The target was a DUF2591 domain-containing protein from Erwiniaceae. Its site was a patch of strands and adjoining loops, with helical residues at the margin. All structures and binding effects described here were predicted by computation, and none was measured.

Target sequence: MQTETVQTDELEGKALEWAVLKAIGGAWPKGAATTWDKAGYLINNLNIFLSSGGHKQMFIAYLDERAPSVGKTLPEAVYRAVVHASIGSWISVPVSILKA

Starting minibinder, 94 residues: SLKEAEDDFDAIKKVIKILEKIAEESEDPEELEGIANSIKDLNLLALKLRRAVKELAKEDPENAEELKELADDIHDERVDTSELIKKVERKAHQ

This is the structural model for those sequences.
């Protein structure tokens, strides 16, 4: 299986969702259908700090006082924060997922 | 670990730089005040990281010198960040 090492801060879309599943070591809870359902699950179950960034469309999140992440949406920032805390600033992602 | 602490510090610096850039371009007092508050949150996170780095230096003799140097670098960044907060707050209130 071919992989590519990419920065967590550059992950988006399906690649970012894949990375979050790797970071939590499991599957989404039954009934978590939307991006917001999944982000809500993470916020509800993990020690996530949120900051508005003071600017529309900029959100700051971090988990367990680890590396902060930014995103254009709250779920994006939360997802990246989870990946940062569990995996780090660099992650190996299957090329097939990156091309999807 | 030393690598994880370095990565965390780099992430903090990166986000503060983004906020600084946005503050330089903003003329909105409410936005500027929010930016200042976000930078304060990150400055506190940097303080907590420095404390963790100092504790790690006690547990990791092979990297203790590098970890102590990192703690000093974080301190220096926090001084600069404190000045940035004051600058952004002054702009918010002009």
């Amino acid at each position: 299986m071919q992989t590519e090492t990419v920065q967590t801060d550059e992950l988006e879309g399906k690649a970012l969702e894949w990375a979050v599943l790797k970071a939590i070591g499991g599957a989404w809870p039954k009934g978590a259908a939307t991006t917001w359902d999944k982000a809500g699950y993470l916020i509800n179950n993990l020690n996530i700090f949120l900051s508005s960034g003071g600017h529309k469309q900029m959100f700051i999140a971090y988990l367990d006082e680890r590396a902060p992440s930014v995103g254009k949406t709250l779920p994006e920032a939360v997802y990246r924060a989870v990946v940062h805390a569990s995996i780090g600033s660099w992650i190996s992602v299957p090329v097939s997922i990156l091309k999807a | 670990s030393l690598k994880e602490a370095e990565d965390d510090f780099d992430a903090i610096k990166k986000v503060i730089k983004i906020l600084e850039k946005i503050a330089e371009e903003s003329e909105d007092p409410e936005e500027l005040e929010g930016i200042a508050n976000s930078i304060k949150d990150l400055n506190l996170l940097a303080l907590k990281l420095r404390r963790a780095v100092k504790e790690l230096a006690k547990e990791d003799p092979e990297n203790a010198e590098e970890l102590k140097e990192l703690a000093d670098d974080i301190h220096d960044e926090r001084v600069d960040t404190s000045e940035l907060i004051k600058k952004v707050e002054r702009k918010a209130h002009q």

The target offered a hydrophobic surface made of F49, M58, I60, Y62, A67, P68 and V70, with polar or charged groups at D9, S51, H55, E65 and R66. Binder helix 1 laid A11, I12, V15, I18 and L19 along this surface, while its D8 and K14 formed salt bridges with target R66 and D9, respectively. Binder helix 2 contributed E31, S38, D41, L42, L45 and K48. Every mutation below was in the binder.

## Variant 1: E4R

Against the target, E4R made for an essentially unchanged binder in the prediction. The glutamate had only grazed target R66. The arginine hydrogen-bonded to the backbone of target H84 and A85 but brought a positive charge close to R66, so gain and repulsion may have cancelled. The starting design was kept.

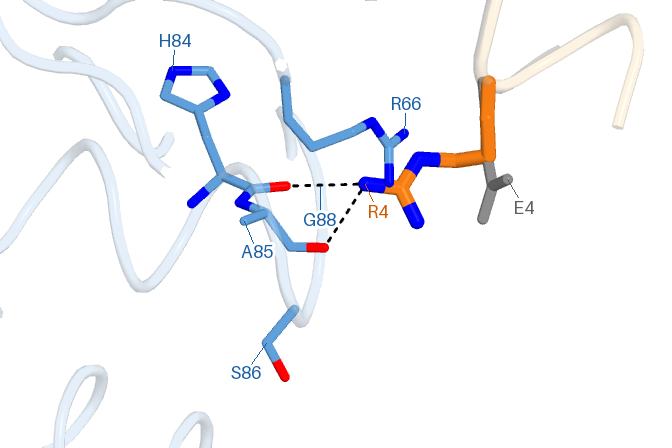
E4R near target R66, H84 and A85, with the old side chain in gray, the new one in orange and target residues in blue. Here and below, any dashes link polar atoms that lie close in one sampled model; the description keeps to bonds found in a majority of the models.

## Variant 2: N37D+S38A+L45A

Carrying N37D+S38A+L45A, the binder was predicted to attach about as firmly as before. Position 37 made no lasting target contact in either form. S38A traded hydrogen bonds to target S51 and the G53 backbone for packing against G53, and L45A gave up packing against target Y62, E65 and P68. New contacts from binder D8 to target H84 and binder D41 to target S51 may have compensated. The mutations were not retained.

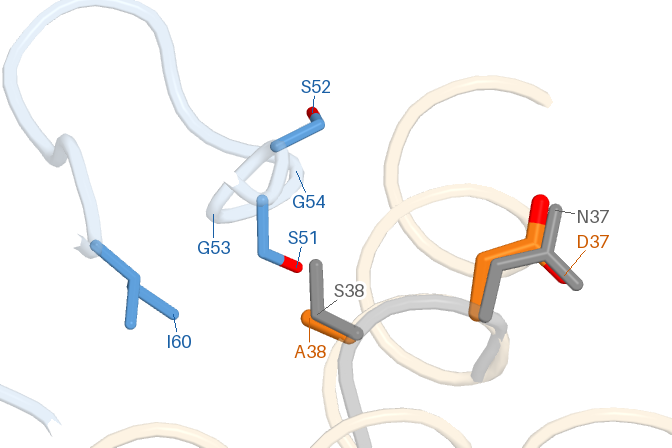
S38A and N37D with target S51, S52, G53 and I60.

## Variant 3: I18V

When the binder carried I18V, its predicted affinity fell. Both side chains rested against target M58 from helix 1, so no lost contact explained the drop. The shorter valine may have covered the methionine less fully. I18 stayed.

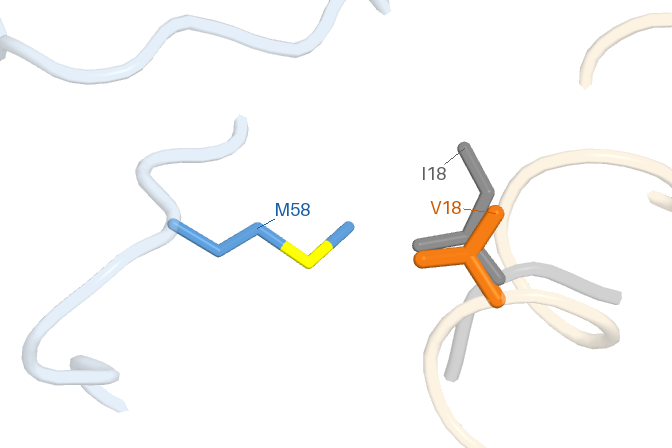
I18V beside target M58.

## Variant 4: I35L+L45I+K48W

The I35L+L45I+K48W form was modelled to grip the target far less tightly. On helix 2, I35 had brushed target G53, L45 had packed against target Y62, E65 and P68, and K48 had formed a salt bridge with that same E65. Tryptophan cannot supply this charge pairing, but the variant could not be placed reliably on the target, leaving the cause unresolved. It was dropped.

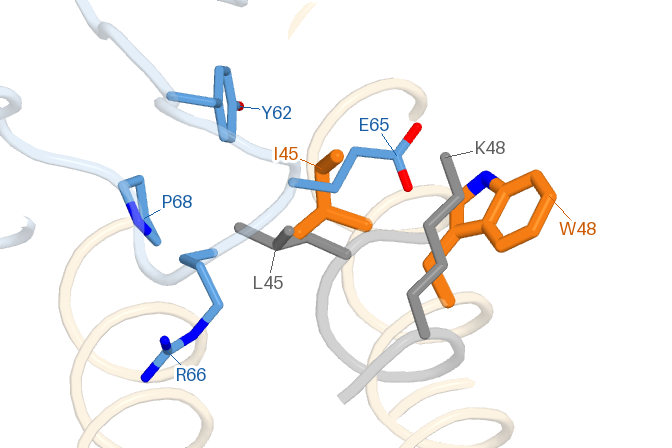
L45I and K48W with target Y62, E65 and P68.

## Variant 5: L42M

L42M against the best design so far was roughly a tie in computed binding. The methionine on helix 2 kept the leucine's contact with target P68 and also reached target Y62. The position appeared to accept a flexible hydrophobic chain without profiting from its reach, and L42 was kept.

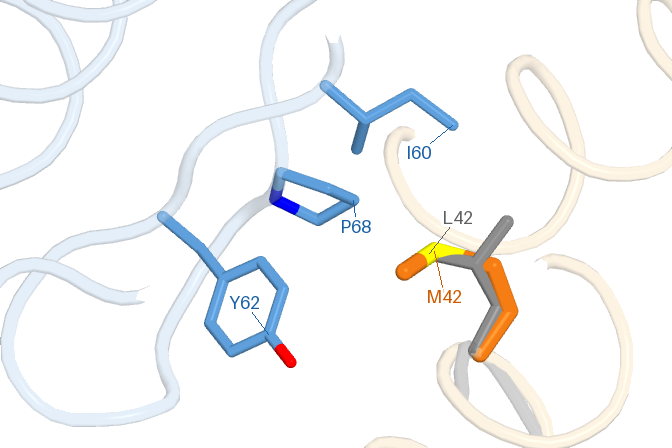
L42M with target I60, Y62 and P68.

## Variant 6: A52K

With A52K, the binder's predicted hold on the target tightened. The alanine, one turn beyond K48 on helix 2, had made no persistent target contact. The lysine just reached target D64 and E65. With so light a touch, attraction to this acidic loop seemed a likelier explanation than packing. This became the best design so far, and A52K was carried forward.

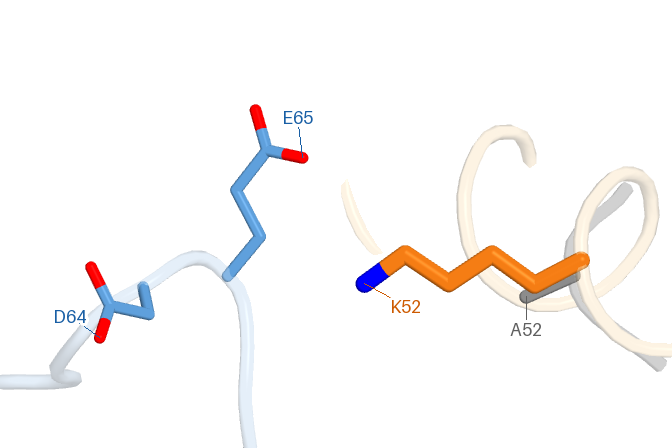
A52K near target D64 and E65.

## Variant 7: E89K

E89K made for a binder predicted to be about as good as the A52K design. Neither residue at this helix 3 position engaged the target, which probably explained why reversing the charge mattered so little. It was not adopted.

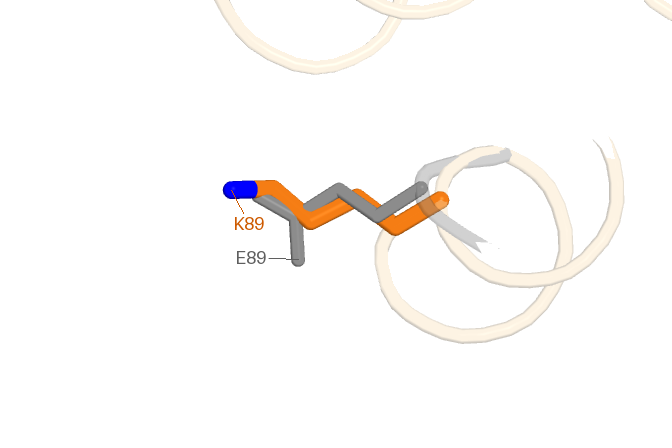
E89K, with no target residue near enough to be drawn.

## Variant 8: I22S+D41N+L45I

Carrying I22S+D41N+L45I, the binder was expected to attach less firmly. On helix 1, I22S replaced packing against target H55 and M58 with a hydrogen bond to H55. D41N preserved contact with target F49, but L45I lost target P68, and binder A11 came away from target A67 and P68. Thinner hydrophobic coverage was a plausible cause, though no single mutation could be blamed. The A52K design stood.

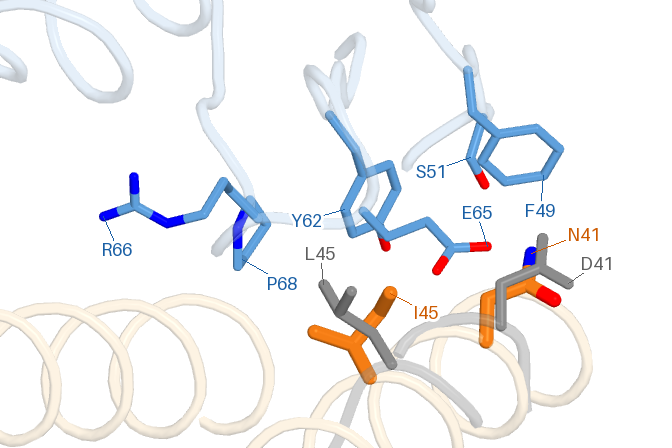
L45I and D41N with target F49, Y62, E65 and P68.

## Variant 9: I22V+L42F+L45V

When the binder carried I22V+L42F+L45V, its computed affinity fell sharply. Binder I22 had covered target H55 and M58, and both leucines had met target P68. No trustworthy bound arrangement emerged, so the new contacts were unknown. A rigid ring at 42 beside a shortened side chain at 45 may have fitted poorly around the proline. The variant was set aside.

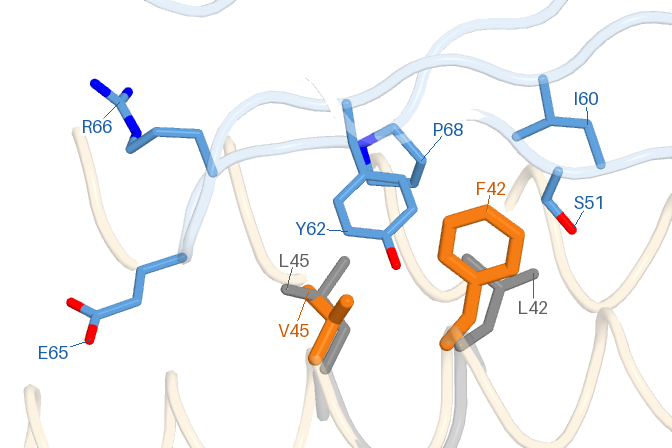
L42F and L45V with target I60, Y62, E65 and P68.

## Variant 10: I22L

The I22L form gripped the target about as tightly in the model. Leucine lay against target H55 and M58 as isoleucine had, suggesting that either shape served. Binder K52 gained a hydrogen bond to the backbone of target E65, with no evident net benefit. I22 was retained.

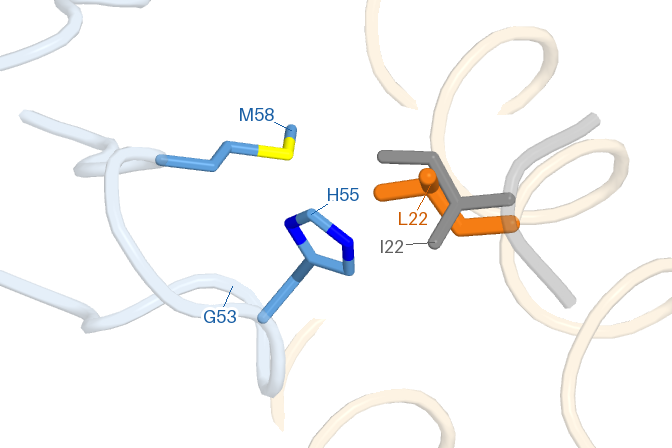
I22L with target G53, H55 and M58.

## Variant 11: E4R+S38N+E77L

Between E4R+S38N+E77L and the best design so far, the advantage in predicted binding went to the variant. Binder R4 again hydrogen-bonded to the backbone of target H84 and A85, and it packed against target R66 despite their like charges. Binder S38 had by this stage been bonded to the backbone of target S52. The longer asparagine, whose amide both donates and accepts hydrogen bonds, engaged the backbone and side chain of target S51 and touched target I60. Hydrogen bonds also appeared from binder D41 to target S51 and binder E31 to target H55. Position 77, on helix 3, stayed out of contact.

Since E4R alone had been neutral, the network around N38 was the likeliest contributor, although S38N was not tested alone. All three mutations joined A52K in the best design so far.

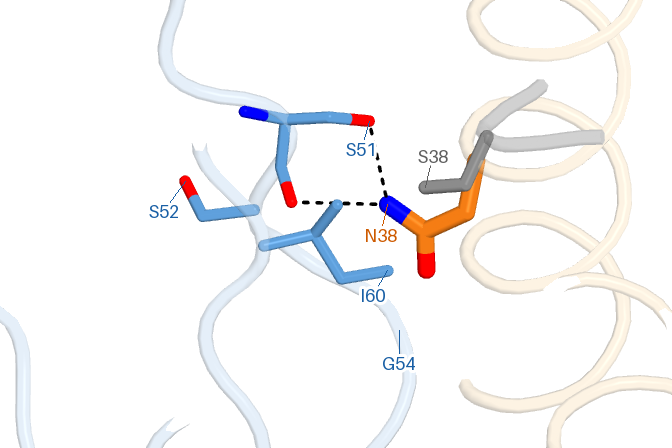
S38N with target S51, S52 and I60.

## Variant 12: K14L+L45I+K48W

With K14L+L45I+K48W, the modelled hold loosened greatly. The mutations removed the lysines that had paired with target D9 and E65 and reshaped the side chain facing target Y62 and P68. The resulting complex was too uncertain to read. Variant 4 had shared L45I+K48W and fared similarly, whereas variant 8 still had a defined interface with L45I. This cast suspicion on K48W without isolating it. Nothing was carried forward.

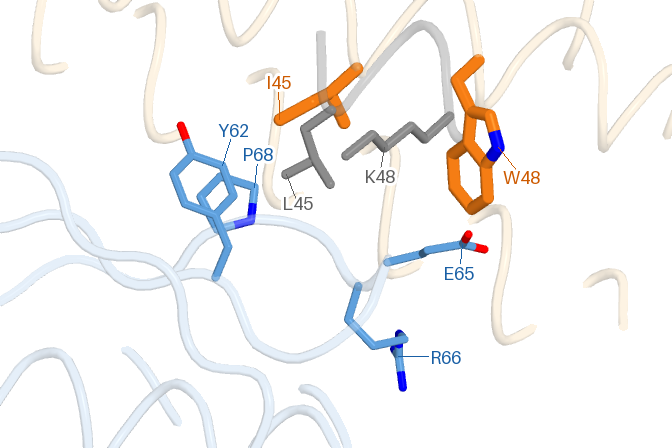
L45I and K48W beside target Y62, E65, R66 and P68.

## Variant 13: D7P+A11L+E31Y

Against the target, D7P+A11L+E31Y made for a much worse predicted binder. Binder D7 had skimmed target S89, A11 had sat against target A67 and P68, and E31 had hydrogen-bonded to target H55. The variant had no dependable placement and was discarded. Proline could have disturbed helix 1, leucine could have crowded the target loop, or tyrosine could have suited the histidine poorly.

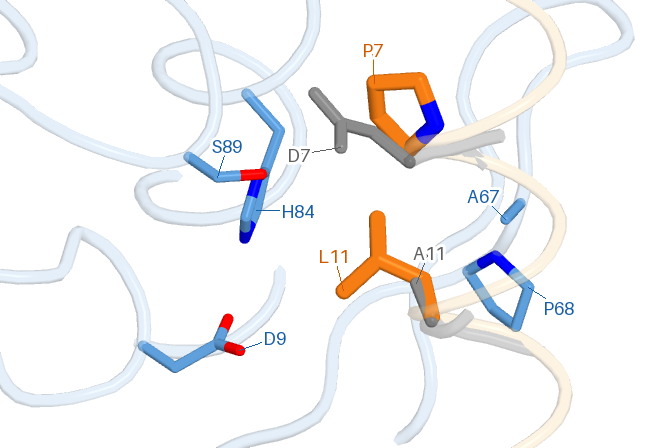
A11L and D7P with target A67, P68 and S89.

## Variant 14: I35A

Carrying I35A, the binder was predicted to attach far less firmly. Both residues only grazed target G54, so direct contact did not explain the loss. Farther along helix 2, however, D41 lost its hold on target F49 and S51. The isoleucine may have helped to position the helix, and it was kept.

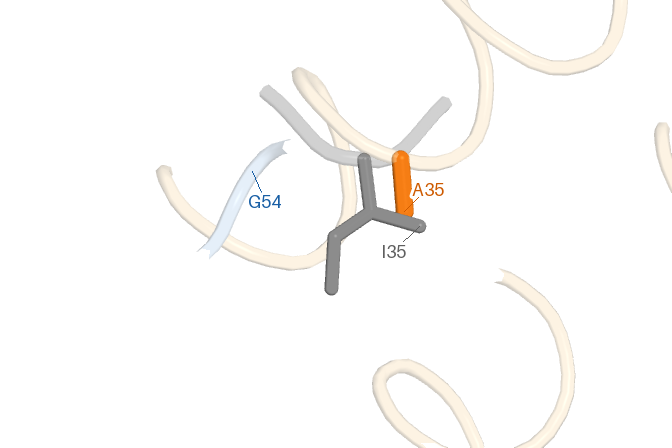
I35A near target G54.

## Variant 15: R4E+D8N+L45A

When the binder carried R4E+D8N+L45A, its expected affinity dropped steeply. R4E removed the hydrogen bonds to the backbone of target H84 and A85. D8N lost the salt bridge to target R66 and the bond to the A67 backbone, while L45A left only a faint contact with target Y62. L45A had been tolerated in variant 2, which pointed toward the helix 1 mutations or the combined losses. The variant was rejected.

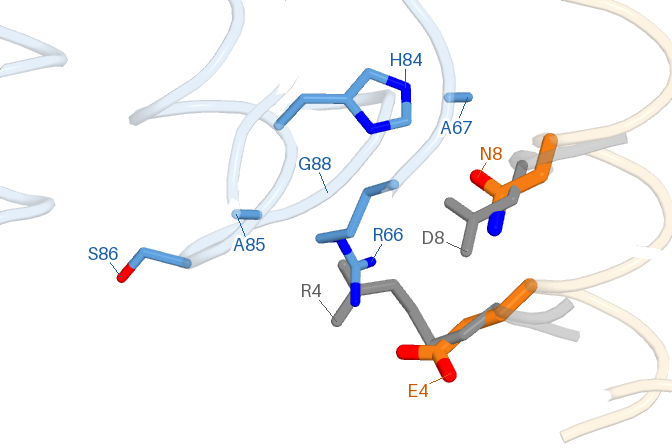
D8N and R4E with target R66, A67, H84 and A85.

## Variant 16: K14E+V15T+I35E

The K14E+V15T+I35E form was computed to grip much less tightly. K14E broke the salt bridge with target D9. V15T put a hydroxyl into a hydrophobic patch, keeping target P68 and V70 but losing I60. Binder E35 made only glancing contact with target G53, H55 and M58, and binder D41 again lost its packing against target F49 and its bond to target S51. Any of these could have contributed, and none of the mutations was kept.

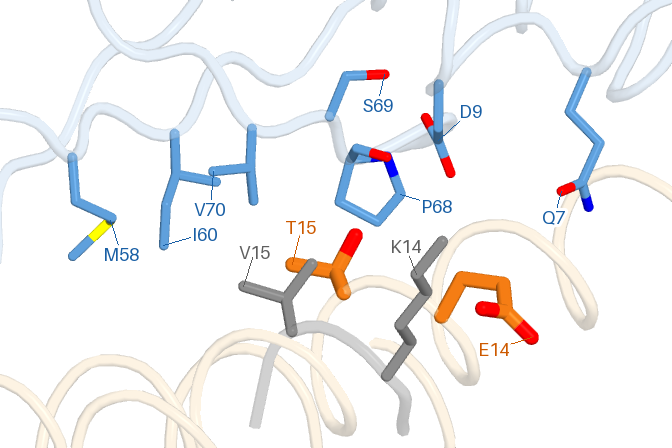
V15T and K14E with target D9, I60, P68 and V70.

## Variant 17: N38D

Between N38D and the best design so far, predicted binding favored the existing design. The aspartate still met target S51 and I60 and added a hydrogen bond to target H55, but the bond to the S51 backbone disappeared. Binder I22 and E31 also switched from target H55 to Q57. This suggested that the amide's donor group, which aspartate lacks, mattered here.

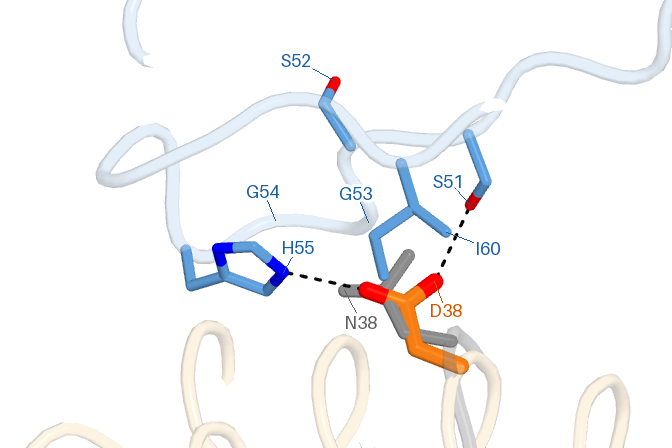
N38D with target S51, H55 and I60.

## Variant 18: E31R

With E31R, the predicted hold loosened markedly. The glutamate on helix 2 had hydrogen-bonded to target H55, whereas the arginine merely brushed target G54. Binder D41 also parted from target F49 and S51, so the longer, positive side chain may have unsettled the helix's seating. E31 stayed.

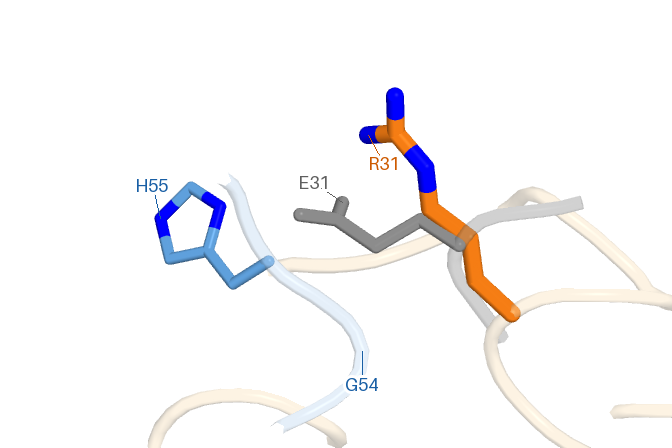
E31R near target G54 and H55.

## Variant 19: I22V+D41M+L42V

I22V+D41M+L42V made for a worse binder in the prediction. The valines kept their predecessors' partners, target H55 and M58 for position 22 and target P68 for position 42. D41M left target F49 and S51 for I60 and Y62, and binder A11 lost target A67 and P68. The new packing apparently did not repay the lost hydrogen bonding and smaller side chains, though these effects could not be separated. The variant was not kept.

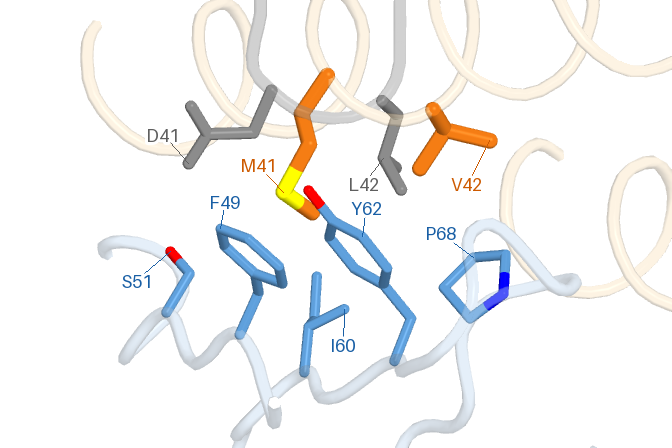
D41M and L42V with target F49, S51, I60, Y62 and P68.

## Final design

The best design overall was variant 11, carrying E4R+S38N+A52K+E77L relative to the start. It was predicted to bind far better than the starting design, and its interface was modelled with confidence. In that complex, binder K52 formed a salt bridge with target E65 and a hydrogen bond to its backbone.

Final sequence: SLKRAEDDFDAIKKVIKILEKIAEESEDPEELEGIANNIKDLNLLALKLRRKVKELAKEDPENAEELKELADDIHDLRVDTSELIKKVERKAHQ

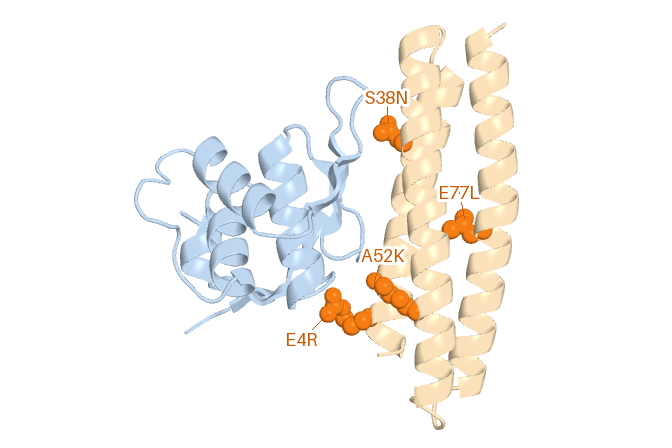
The whole final complex, with the target in pale blue, the binder in pale orange and side chains that differ from the start as orange spheres.

## What the predictions favored

The predictions favored an aliphatic binder face over target M58, I60, Y62, P68 and V70, built from a small A11 with I12, V15, I18, L19, I22, L42 and L45. Similar-sized replacements were tolerated at 22 and 42, as was alanine at 45 in one combination.

Around that face, they favored complementary charges: binder D8 for target R66, binder K14 for target D9, and binder K48 and K52 for target E65, although only K52 was tested alone. The preferred hydrogen-bonding groups were an amide at 38 and an aspartate at 41 for target S51, and a glutamate at 31 for target H55. Binder R4 reached the target backbone but gave no gain by itself, while the bulky I35 mattered despite scant contact.

The single mutations to avoid were those that shrank I18 or I35, reversed the charge of E31, or made N38 acidic. Less certainly, because the evidence came from combinations, the predictions also disfavored removing the salt bridges, making 15 or 22 polar, adding bulk at 11, placing aromatic rings at 42 or 48, and putting proline into helix 1.